Interviewer: The binder is a nanobody, and the target is a DUF465 domain-containing protein from Enterococcus, possibly just one domain of it.

The target sequence is MTTEFEVKMKQLHDKYGNLTLEERKAMRECLRKRYPLTFRRTESLKHDIVRLEAKRTQLELDGKHETDLSEVEKKVLEKKEAFLKLLVEVKKKEERR

The starting design is QVQLQESGGGLVQAGSSLRLACAATGSTSNIYNMGWYRQAPGKQRGMVAIINIDGGAGYADSVKGRFTISRDNAKNTVYLQMNSLKPEDTATYYCHARPRYSGPYSPNDDQYWGQGTQVTVSS

Here is the predicted structure of the unmutated complex.
């Protein structure tokens, strides 16, 4: 059964794309060297996302309240979208060089 | 579809280090999150460390600064480096994997758990 969260997450990746593992490594180095403010923001977003994902799993283990789970899932989607938008923005800047 | 096998547990003295490994086999291409949970007798299973494919890592407050999670995607293996072990770290440690966007193919949540490895830290 496909949940609303899964549908929305797939839609984000369809809209903004997916990077291969090698592309993610290259993007991180590019951000670190050439876009330090964006680098700090994307690293912060990655950590926020991972904390929220862990909270989602813990709520499921603890016998979740549906409202609490839905709120965490909404925050994951928001942080993921912000992260993906930043990657697309940098990719466009690099392509114009 | 995914099988997780933990290794590296054991009995150690407080202050020692251990390194846990969890190897994933089977249909591993859709795994998004991997991590470690632990359960001591009489307690609920709780998160220790998680790492996702975007490179984000998260830790429980009780292990921050002492434990480090890492991931070798070529081997589909995650590691938990555990330093400065305390008796309070004594637990069964379970590897956990969550697939990318649980699909319509399973009526249950598509989470995968290992069978666990015991870590015992003596005073």
């Amino acid at each position: 059964m496909t949940t609303e969260f899964e549908v929305k997450m797939k839609q984000l990746h369809d809209k903004y794309g997916n990077l291969t593992l090698e592309e993610r490594k290259a993007m991180r180095e590019c951000l670190r060297k050439r876009y330090p403010l964006t680098f700090r923001r994307t690293e912060s977003l990655k950590h926020d996302i991972v904390r929220l994902e862990a909270k989602r799993t813990q709520l499921e283990l603890d016998g979740k309240h549906e409202t609490d789970l839905s709120e965490v899932e909404k925050k994951v989607l928001e942080k993921k979208e912000a992260f993906l938008k930043l990657l697309v923005e940098v990719k466009k800047k690099e392509e114009r060089r | 579809q995914v099988q997780l096998q933990e290794s590296g547990g054991g009995l150690v003295q407080a202050g020692s280090s251990l390194r846990l490994a969890c190897a994933a086999t089977g249909s591993t291409s859709n795994i998004y999150n991997m991590g470690w949970y632990r359960q001591a007798p009489g307690k609920q299973r709780g998160m220790v460390a998680i790492i996702n494919i975007d490179g984000g890592a998260g830790y429980a407050d009780s292990v921050k600064g002492r434990f480090t999670i890492s991931r070798d995607n070529a081997k589909n293996t995650v590691y938990l480096q555990m330093n400065s072990l305390k008796p309070e770290d004594t637990a069964t440690y379970y590897c956990h994997a969550r697939p990318r966007y649980s699909g319509p193919y399973s009526p249950n949540d598509d989470q995968y758990w290992g069978q666990g490895t015991q870590v015992t830290v003596s005073s």

How does it sit?

Designer: Against a mostly helical surface. Every structure and binding effect here is computed, and none is measured. Numbering runs sequentially along each chain, without an antibody scheme.

Framework residues Tyr37, Met47 and Trp113 cover the target's Ala54, Thr57 and Leu61, and the backbone at 45 and 47 hydrogen-bonds to target Gln58. In CDR2, Ile50 and Asn52 rest on target Val50. In CDR3, Tyr101 lies against target Met9, while Arg98 and Gln111 both engage target Glu60.

Interviewer: The first trial changes Asn33 to Ala in CDR1, where the asparagine only grazes target Glu53. Is there a binding penalty?

Designer: Yes, a predicted penalty, so the start remains the working design. The variant has no reliable pose. So faint a contact hardly explains that, though Asn33 may help shape the loops.

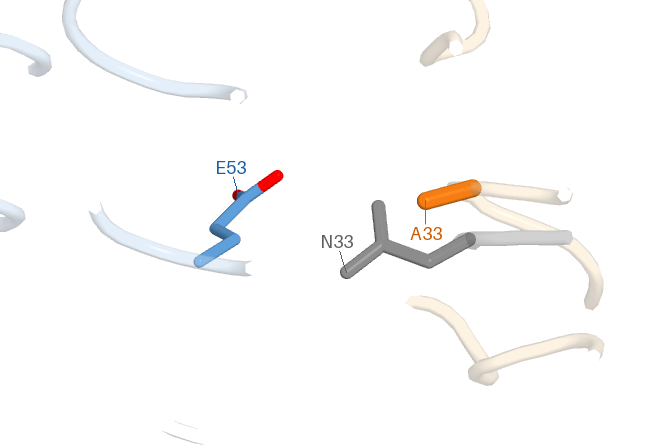
Asn33 to Ala near target Glu53, with the old side chain gray, the new one orange and target residues blue. These views use one predicted model apiece and draw its polar contacts as dashes; a bond that most other predictions lack is treated as absent in the text.

Interviewer: Take Tyr101 to Val and Gly103 to Ser in CDR3. The tyrosine touches target Met9, and the glycine has no lasting contact. Are they worth keeping?

Designer: Not especially; predicted binding barely changes, and neither stays. Val101 lies against target Phe5 and Glu6, and Ser103 finds no partner. One small contact patch seems to replace another.

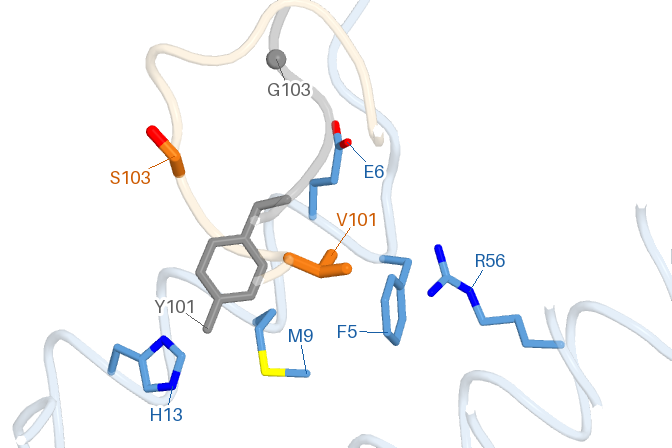
Tyr101 to Val and Gly103 to Ser, with target Phe5, Glu6 and Met9.

Interviewer: Arg100 in CDR3 sits near the likewise positive target Arg24. After Arg100 to Tyr, does binding go down?

Designer: No, it is predicted to go up, and this becomes the working design. Tyr100 rests against target Arg24 and Lys80 and hydrogen-bonds to both. The likely benefit is relief from repulsion, along with a ring that suits those long side chains.

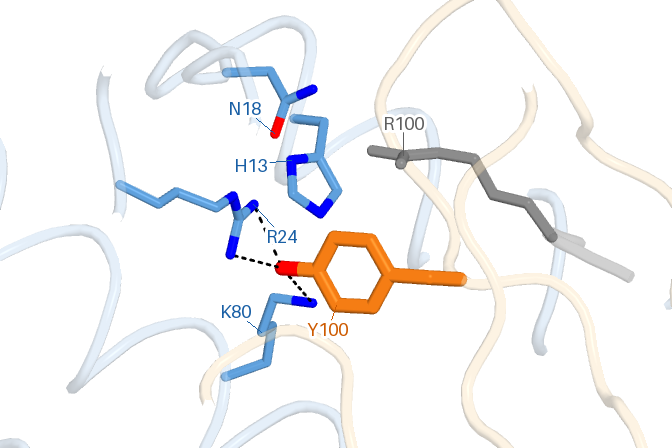
Arg100 to Tyr, with target Arg24 and Lys80.

Interviewer: Now Asn52 to Asp, Tyr101 to Glu and Gly103 to His. Asn52 touches target Val50. Tyr101 covers target Phe5, Glu6 and Met9, its backbone bonding to His13, and Gly103 skims target Lys10 and His13. Does the variant retain less affinity?

Designer: No, about the same is predicted, so the working design stands. Asp52 keeps its contact and Glu101 makes only faint ones, but His103 settles on target Met9, which may compensate.

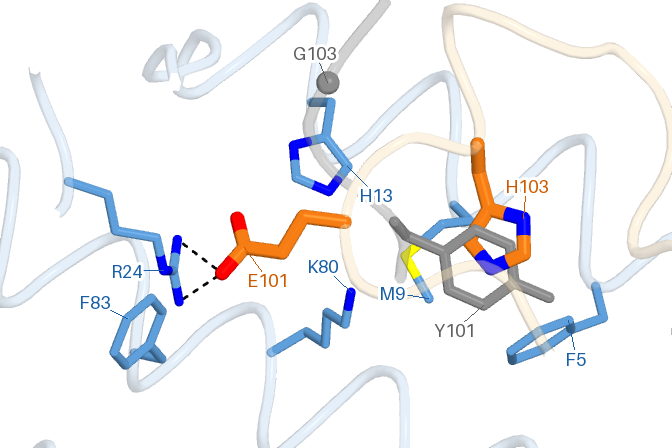
Tyr101 to Glu and Gly103 to His, with target Phe5, Met9 and His13.

Interviewer: What about Ile53 to Phe in CDR2, with Tyr101 to Phe, Ser102 to Ile and Tyr105 to Ile? Ile53 meets target Leu21, Tyr101 sits as before, Ser102 brushes target His13 and Asn18, and Tyr105 is free. Any penalty?

Designer: None; it's a predicted bonus, and all four are carried forward. Phe53 stays on target Leu21, and Phe101 meets target Met9 and Lys80. Ile102 only brushes target His13, Ile105 stays free, and Tyr100 loses its hydrogen bonds. Greater hydrophobicity may help, but the contacts don't clearly explain the gain.

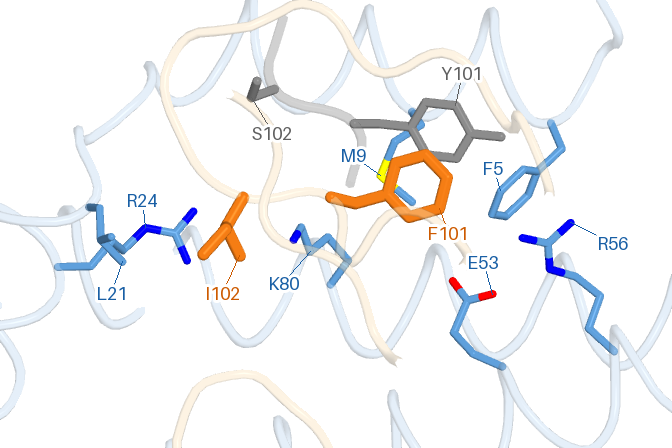
Tyr101 to Phe and Ser102 to Ile, with target Phe5, Met9 and Lys80.

Interviewer: Consider Arg98 to Leu, Pro107 to Val and Asp109 to Gln. Arg98 forms a salt bridge with target Glu60 and a hydrogen bond with Thr57. Pro107 has no regular partner. Asp109 pairs with target Arg56 and lies against Phe5 and Glu6. Would you keep these?

Designer: No, predicted binding declines sharply. The pose moves, Leu98 loses contact, and Val107 and Gln109 barely reach the target. Removing two salt bridges together is a plausible cause.

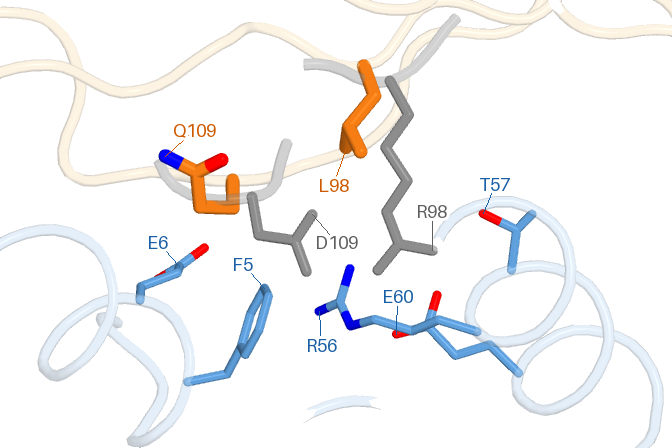
Asp109 to Gln and Arg98 to Leu, with target Arg56, Thr57 and Glu60.

Interviewer: Next come Asn33 to Ile, Asp54 to Asn and Gln111 to His. Asn33 grazes target Glu53, Asp54 grazes target Lys46, and Gln111 hydrogen-bonds to target Glu60. Does binding fall?

Designer: Yes, steeply in the prediction, so all are dropped. No dependable pose emerges. Losing the glutamine's bond or the negative charge near that lysine could matter, but the effects can't be separated.

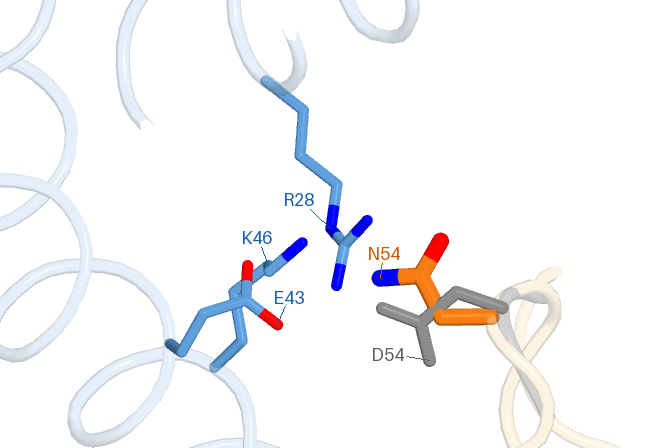
Asp54 to Asn, placed in the earlier pose, with target Arg28, Glu43 and Lys46.

Interviewer: Suppose Asn33 to Ile comes with Tyr100 to Phe and Pro104 to Gln. The old residues lightly touch target Glu53, Lys80 and Asn18, respectively. Is less affinity retained?

Designer: Yes, less is predicted, and the working design stays. The binder repositions, with Ile33 on target Val50, Phe100 on target Ile49 and Gln104 just reaching target Met9. The added packing doesn't explain a loss; perhaps the loops need Asn33 or the rigid proline.

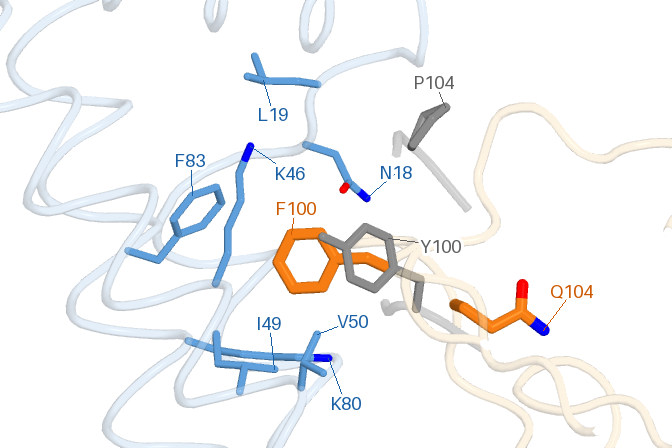
Tyr100 to Phe and Pro104 to Gln, with target Asn18, Ile49 and Lys80.

Interviewer: Then Gly103 to Ser and Asp109 to Gly. Gly103 skims target His13 and Asn18, while Asp109 has its contacts with target Phe5, Glu6 and Arg56. Is there a cost?

Designer: Yes, a predicted one, so neither is adopted. Both new residues lack lasting contacts. In this pose, giving up the aspartate's salt bridge and packing with nothing in return probably hurts.

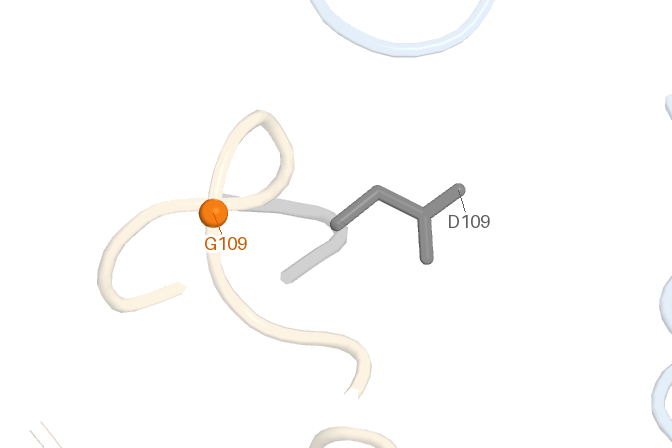
Asp109 to Gly, with no target residue near enough to draw.

Interviewer: Would Gly56 to Val in CDR2 and Gln111 to Tyr be worth adopting? Gly56 just reaches target His47, and Gln111 bonds to target Glu60.

Designer: No, predicted binding declines greatly. Val56 rests on target His47, but Tyr111 only skims target Thr57 and Glu60, and Asp109 lets go of target Glu6. I suspect the lost glutamine bond, though the pair can't prove it.

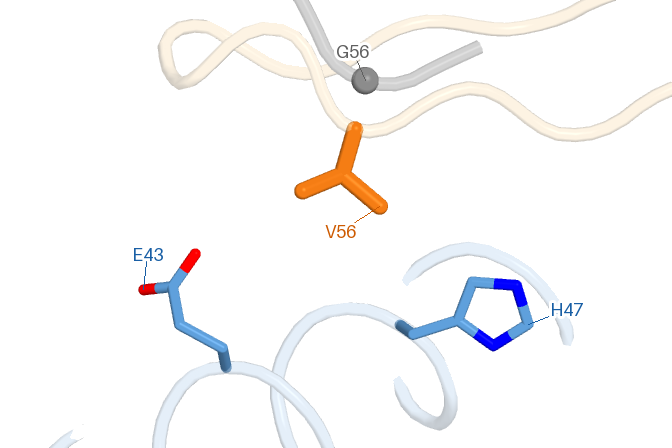
Gly56 to Val, with target Glu43 and His47.

Interviewer: Now Phe53 to Ile, Ile102 to Ser, Asn108 to Asp and Asp109 to Ser. Phe53 touches target Leu21, Ile102 brushes target His13, Asn108 brushes target Glu6, and Asp109 pairs with target Arg56. Does binding go down?

Designer: Yes, it is predicted to, and the set is discarded. The pose changes. Ile53 keeps target Leu21, but both serines only graze target Glu6, and Asp108 has no partner. The missing salt bridge and smaller hydrophobic surface may both contribute.

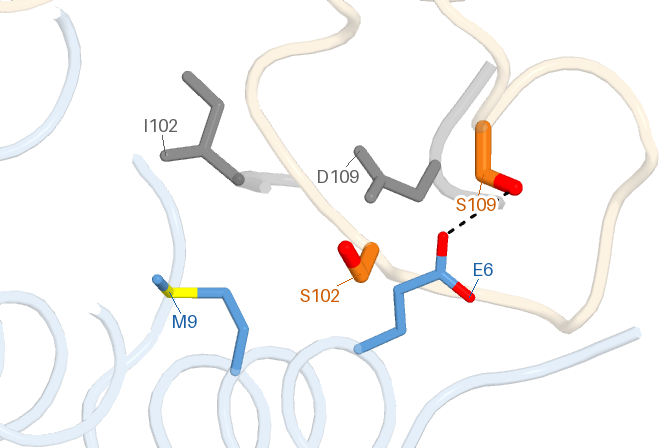
Ile102 to Ser and Asp109 to Ser, with target Glu6 and Met9.

Interviewer: Gln111 to Ala alone changes the residue bonded to target Glu60. Does that variant hold less affinity?

Designer: Yes, far less in the prediction, with no trustworthy pose, so Gln111 stays. This isolates the position. Along with the histidine and tyrosine variants, it suggests that glutamine's reach and hydrogen-bonding amide suit that glutamate particularly well.

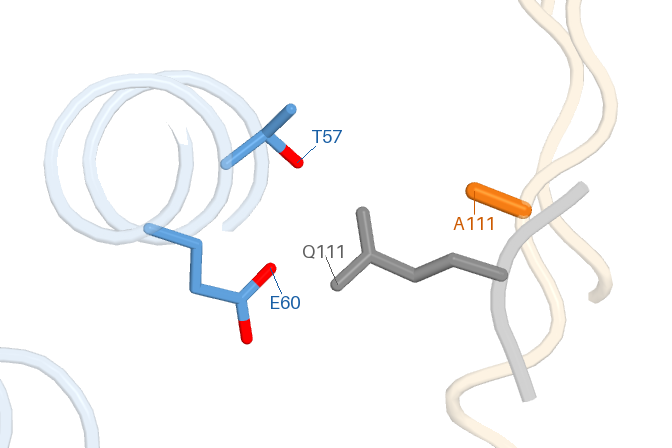
Gln111 to Ala, with target Thr57 and Glu60.

Interviewer: Take Ser29 to Glu in CDR1, Gly56 to Val and Gly103 to Ser. Ser29 is free, Gly56 grazes target His47, and Gly103 grazes target His13 and Asn18. Any penalty?

Designer: None; it's a large predicted bonus, and all three enter the working design. Glu29 stays free, Ser103 skims target Met9 and His13, and Val56 covers target His47 and Val50. The pose shifts, bringing Phe101 onto target Ile49 and Phe83, and Ile102 onto target Leu12. That hydrophobic packing seems to outweigh Asp109 losing target Glu6 and Arg56. Val56 and Ser103 have each appeared in losing combinations, so context matters.

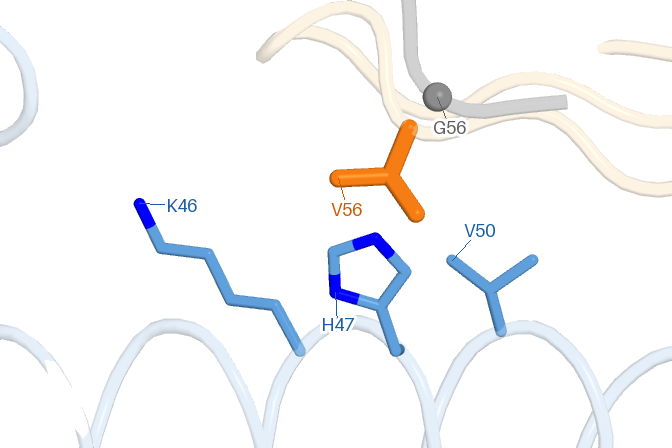
Gly56 to Val, with target Lys46, His47 and Val50.

Interviewer: Neither Ala57 nor Gly58 in CDR2 has a lasting contact now. Are Ala57 to Phe and Gly58 to Leu worth keeping?

Designer: Yes, predicted binding improves, and both are kept. Leu58 lies against target Arg51, probably using the arginine's nonpolar stem, and Pro107 gains target Met9. Phe57 finds no partner, though an indirect role is possible.

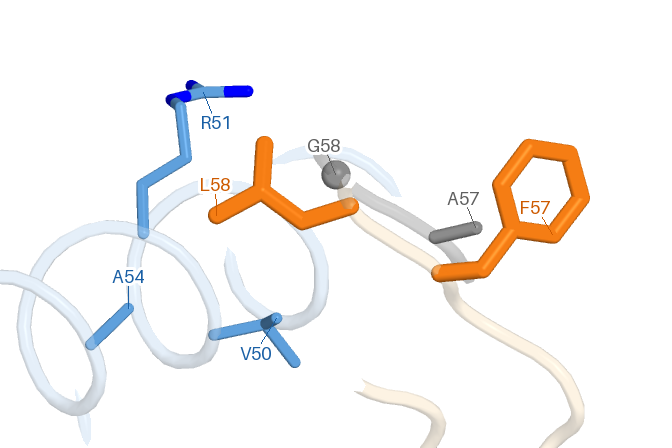
Gly58 to Leu and Ala57 to Phe, with target Val50, Arg51 and Ala54.

Interviewer: Consider Asn33 to Val, Phe101 to Tyr and Ile102 to Ser. Asn33 still grazes target Glu53. Phe101 now sits among target Ile49, Lys80, Phe83 and Leu84, and Ile102 among target Met9, Leu12, His13, Lys80 and Leu84. Both backbones bond to target Asn18. Does binding drop?

Designer: Yes, a long way in the prediction, so none is kept. The binder moves, Val33 loses contact, Tyr101 relocates to target Met9, His13 and Gly17, and Ser102 barely reaches the surface. Added hydroxyls probably suit that hydrophobic patch poorly.

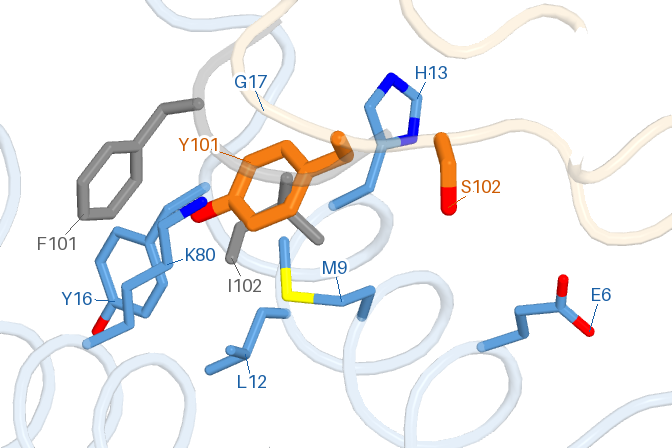
Phe101 to Tyr and Ile102 to Ser, with target Met9, His13 and Gly17.

Interviewer: What about Asn52 to Leu, Ile102 to Leu, Pro107 to Ala and Asp110 to Glu? Asn52 touches target Val50, Ile102 occupies that patch, Pro107 covers target Phe5, Glu6 and Met9, and Asp110 pairs with target Arg56. Is less affinity retained?

Designer: Yes, much less is predicted, and the working design stands. In an altered pose, Leu52 keeps target Val50 and Ala107 meets target Met9 and Lys10. Leu102 touches only target Phe83, and Glu110 loses the salt bridge, though Asp109 picks one up. Exact shape may matter even when the chemistry is similar.

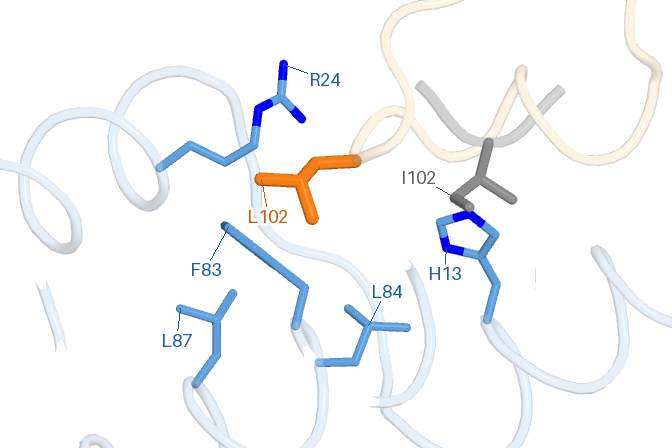
Ile102 to Leu, with target His13, Phe83 and Leu84.

Interviewer: Take Val56 to Gly, Ile102 to Ser and Asn108 to Asp. Val56 covers target Lys46, His47 and Val50, Ile102 occupies its patch, and Asn108 brushes target Glu6. Any penalty?

Designer: Yes, a large predicted penalty, so they are dropped. The pose shifts, Gly56 and Ser102 make only faint contacts, Asp108 makes none, and Phe101 leaves target Ile49. Shrinking two hydrophobic anchors together is the likely cause.

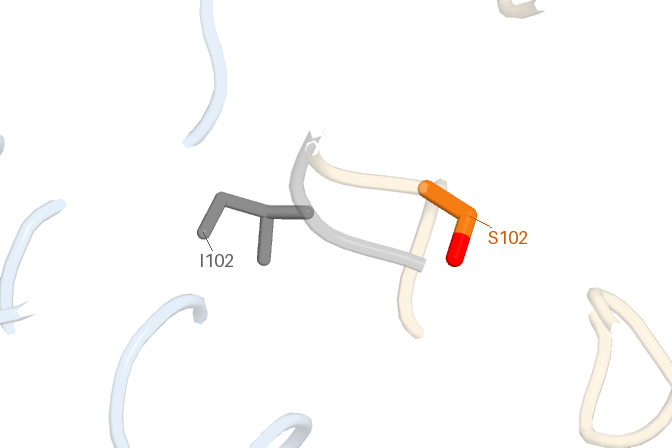
Ile102 to Ser, with no target residue near enough to draw.

Interviewer: Which design comes out best overall?

Designer: The working design after Ala57 to Phe and Gly58 to Leu. Its modelled interface is confident, and it is predicted to bind far better than the start.

Its sequence is QVQLQESGGGLVQAGSSLRLACAATGSTENIYNMGWYRQAPGKQRGMVAIINFDGVFLYADSVKGRFTISRDNAKNTVYLQMNSLKPEDTATYYCHARPYFISPISPNDDQYWGQGTQVTVSS

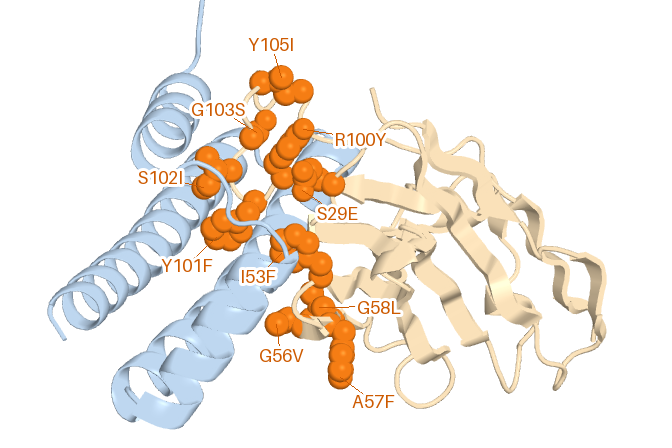
The whole final complex, with the target pale blue, the binder pale orange and side chains that differ from the start as orange spheres.

Interviewer: What does this target want from a binder?

Designer: The predictions favor hydrophobic anchors with specific polar partners nearby. In CDR3, they favor an aromatic Phe101 and a branched Ile102 against target Leu12, Ile49, Phe83 and Leu84, with Pro107 over target Met9. In CDR2, they favor nonpolar Phe53, Val56 and Leu58 against target Leu21, Val50 and Arg51. The framework's Tyr37 and Trp113 cover target Thr57 and Leu61. Most of these preferences come from combined changes or contacts alone.

The clearest polar preference is Gln111 facing target Glu60. Acidic Asp54 and Asp110 meet the target's Arg24, Lys46 and Arg56, and Arg98 bonds to target Thr57. The predictions argue against a positive charge at 100, shrinking the anchors or making them polar, and replacing Gln111 or Asn33, however faint the asparagine's contact looks.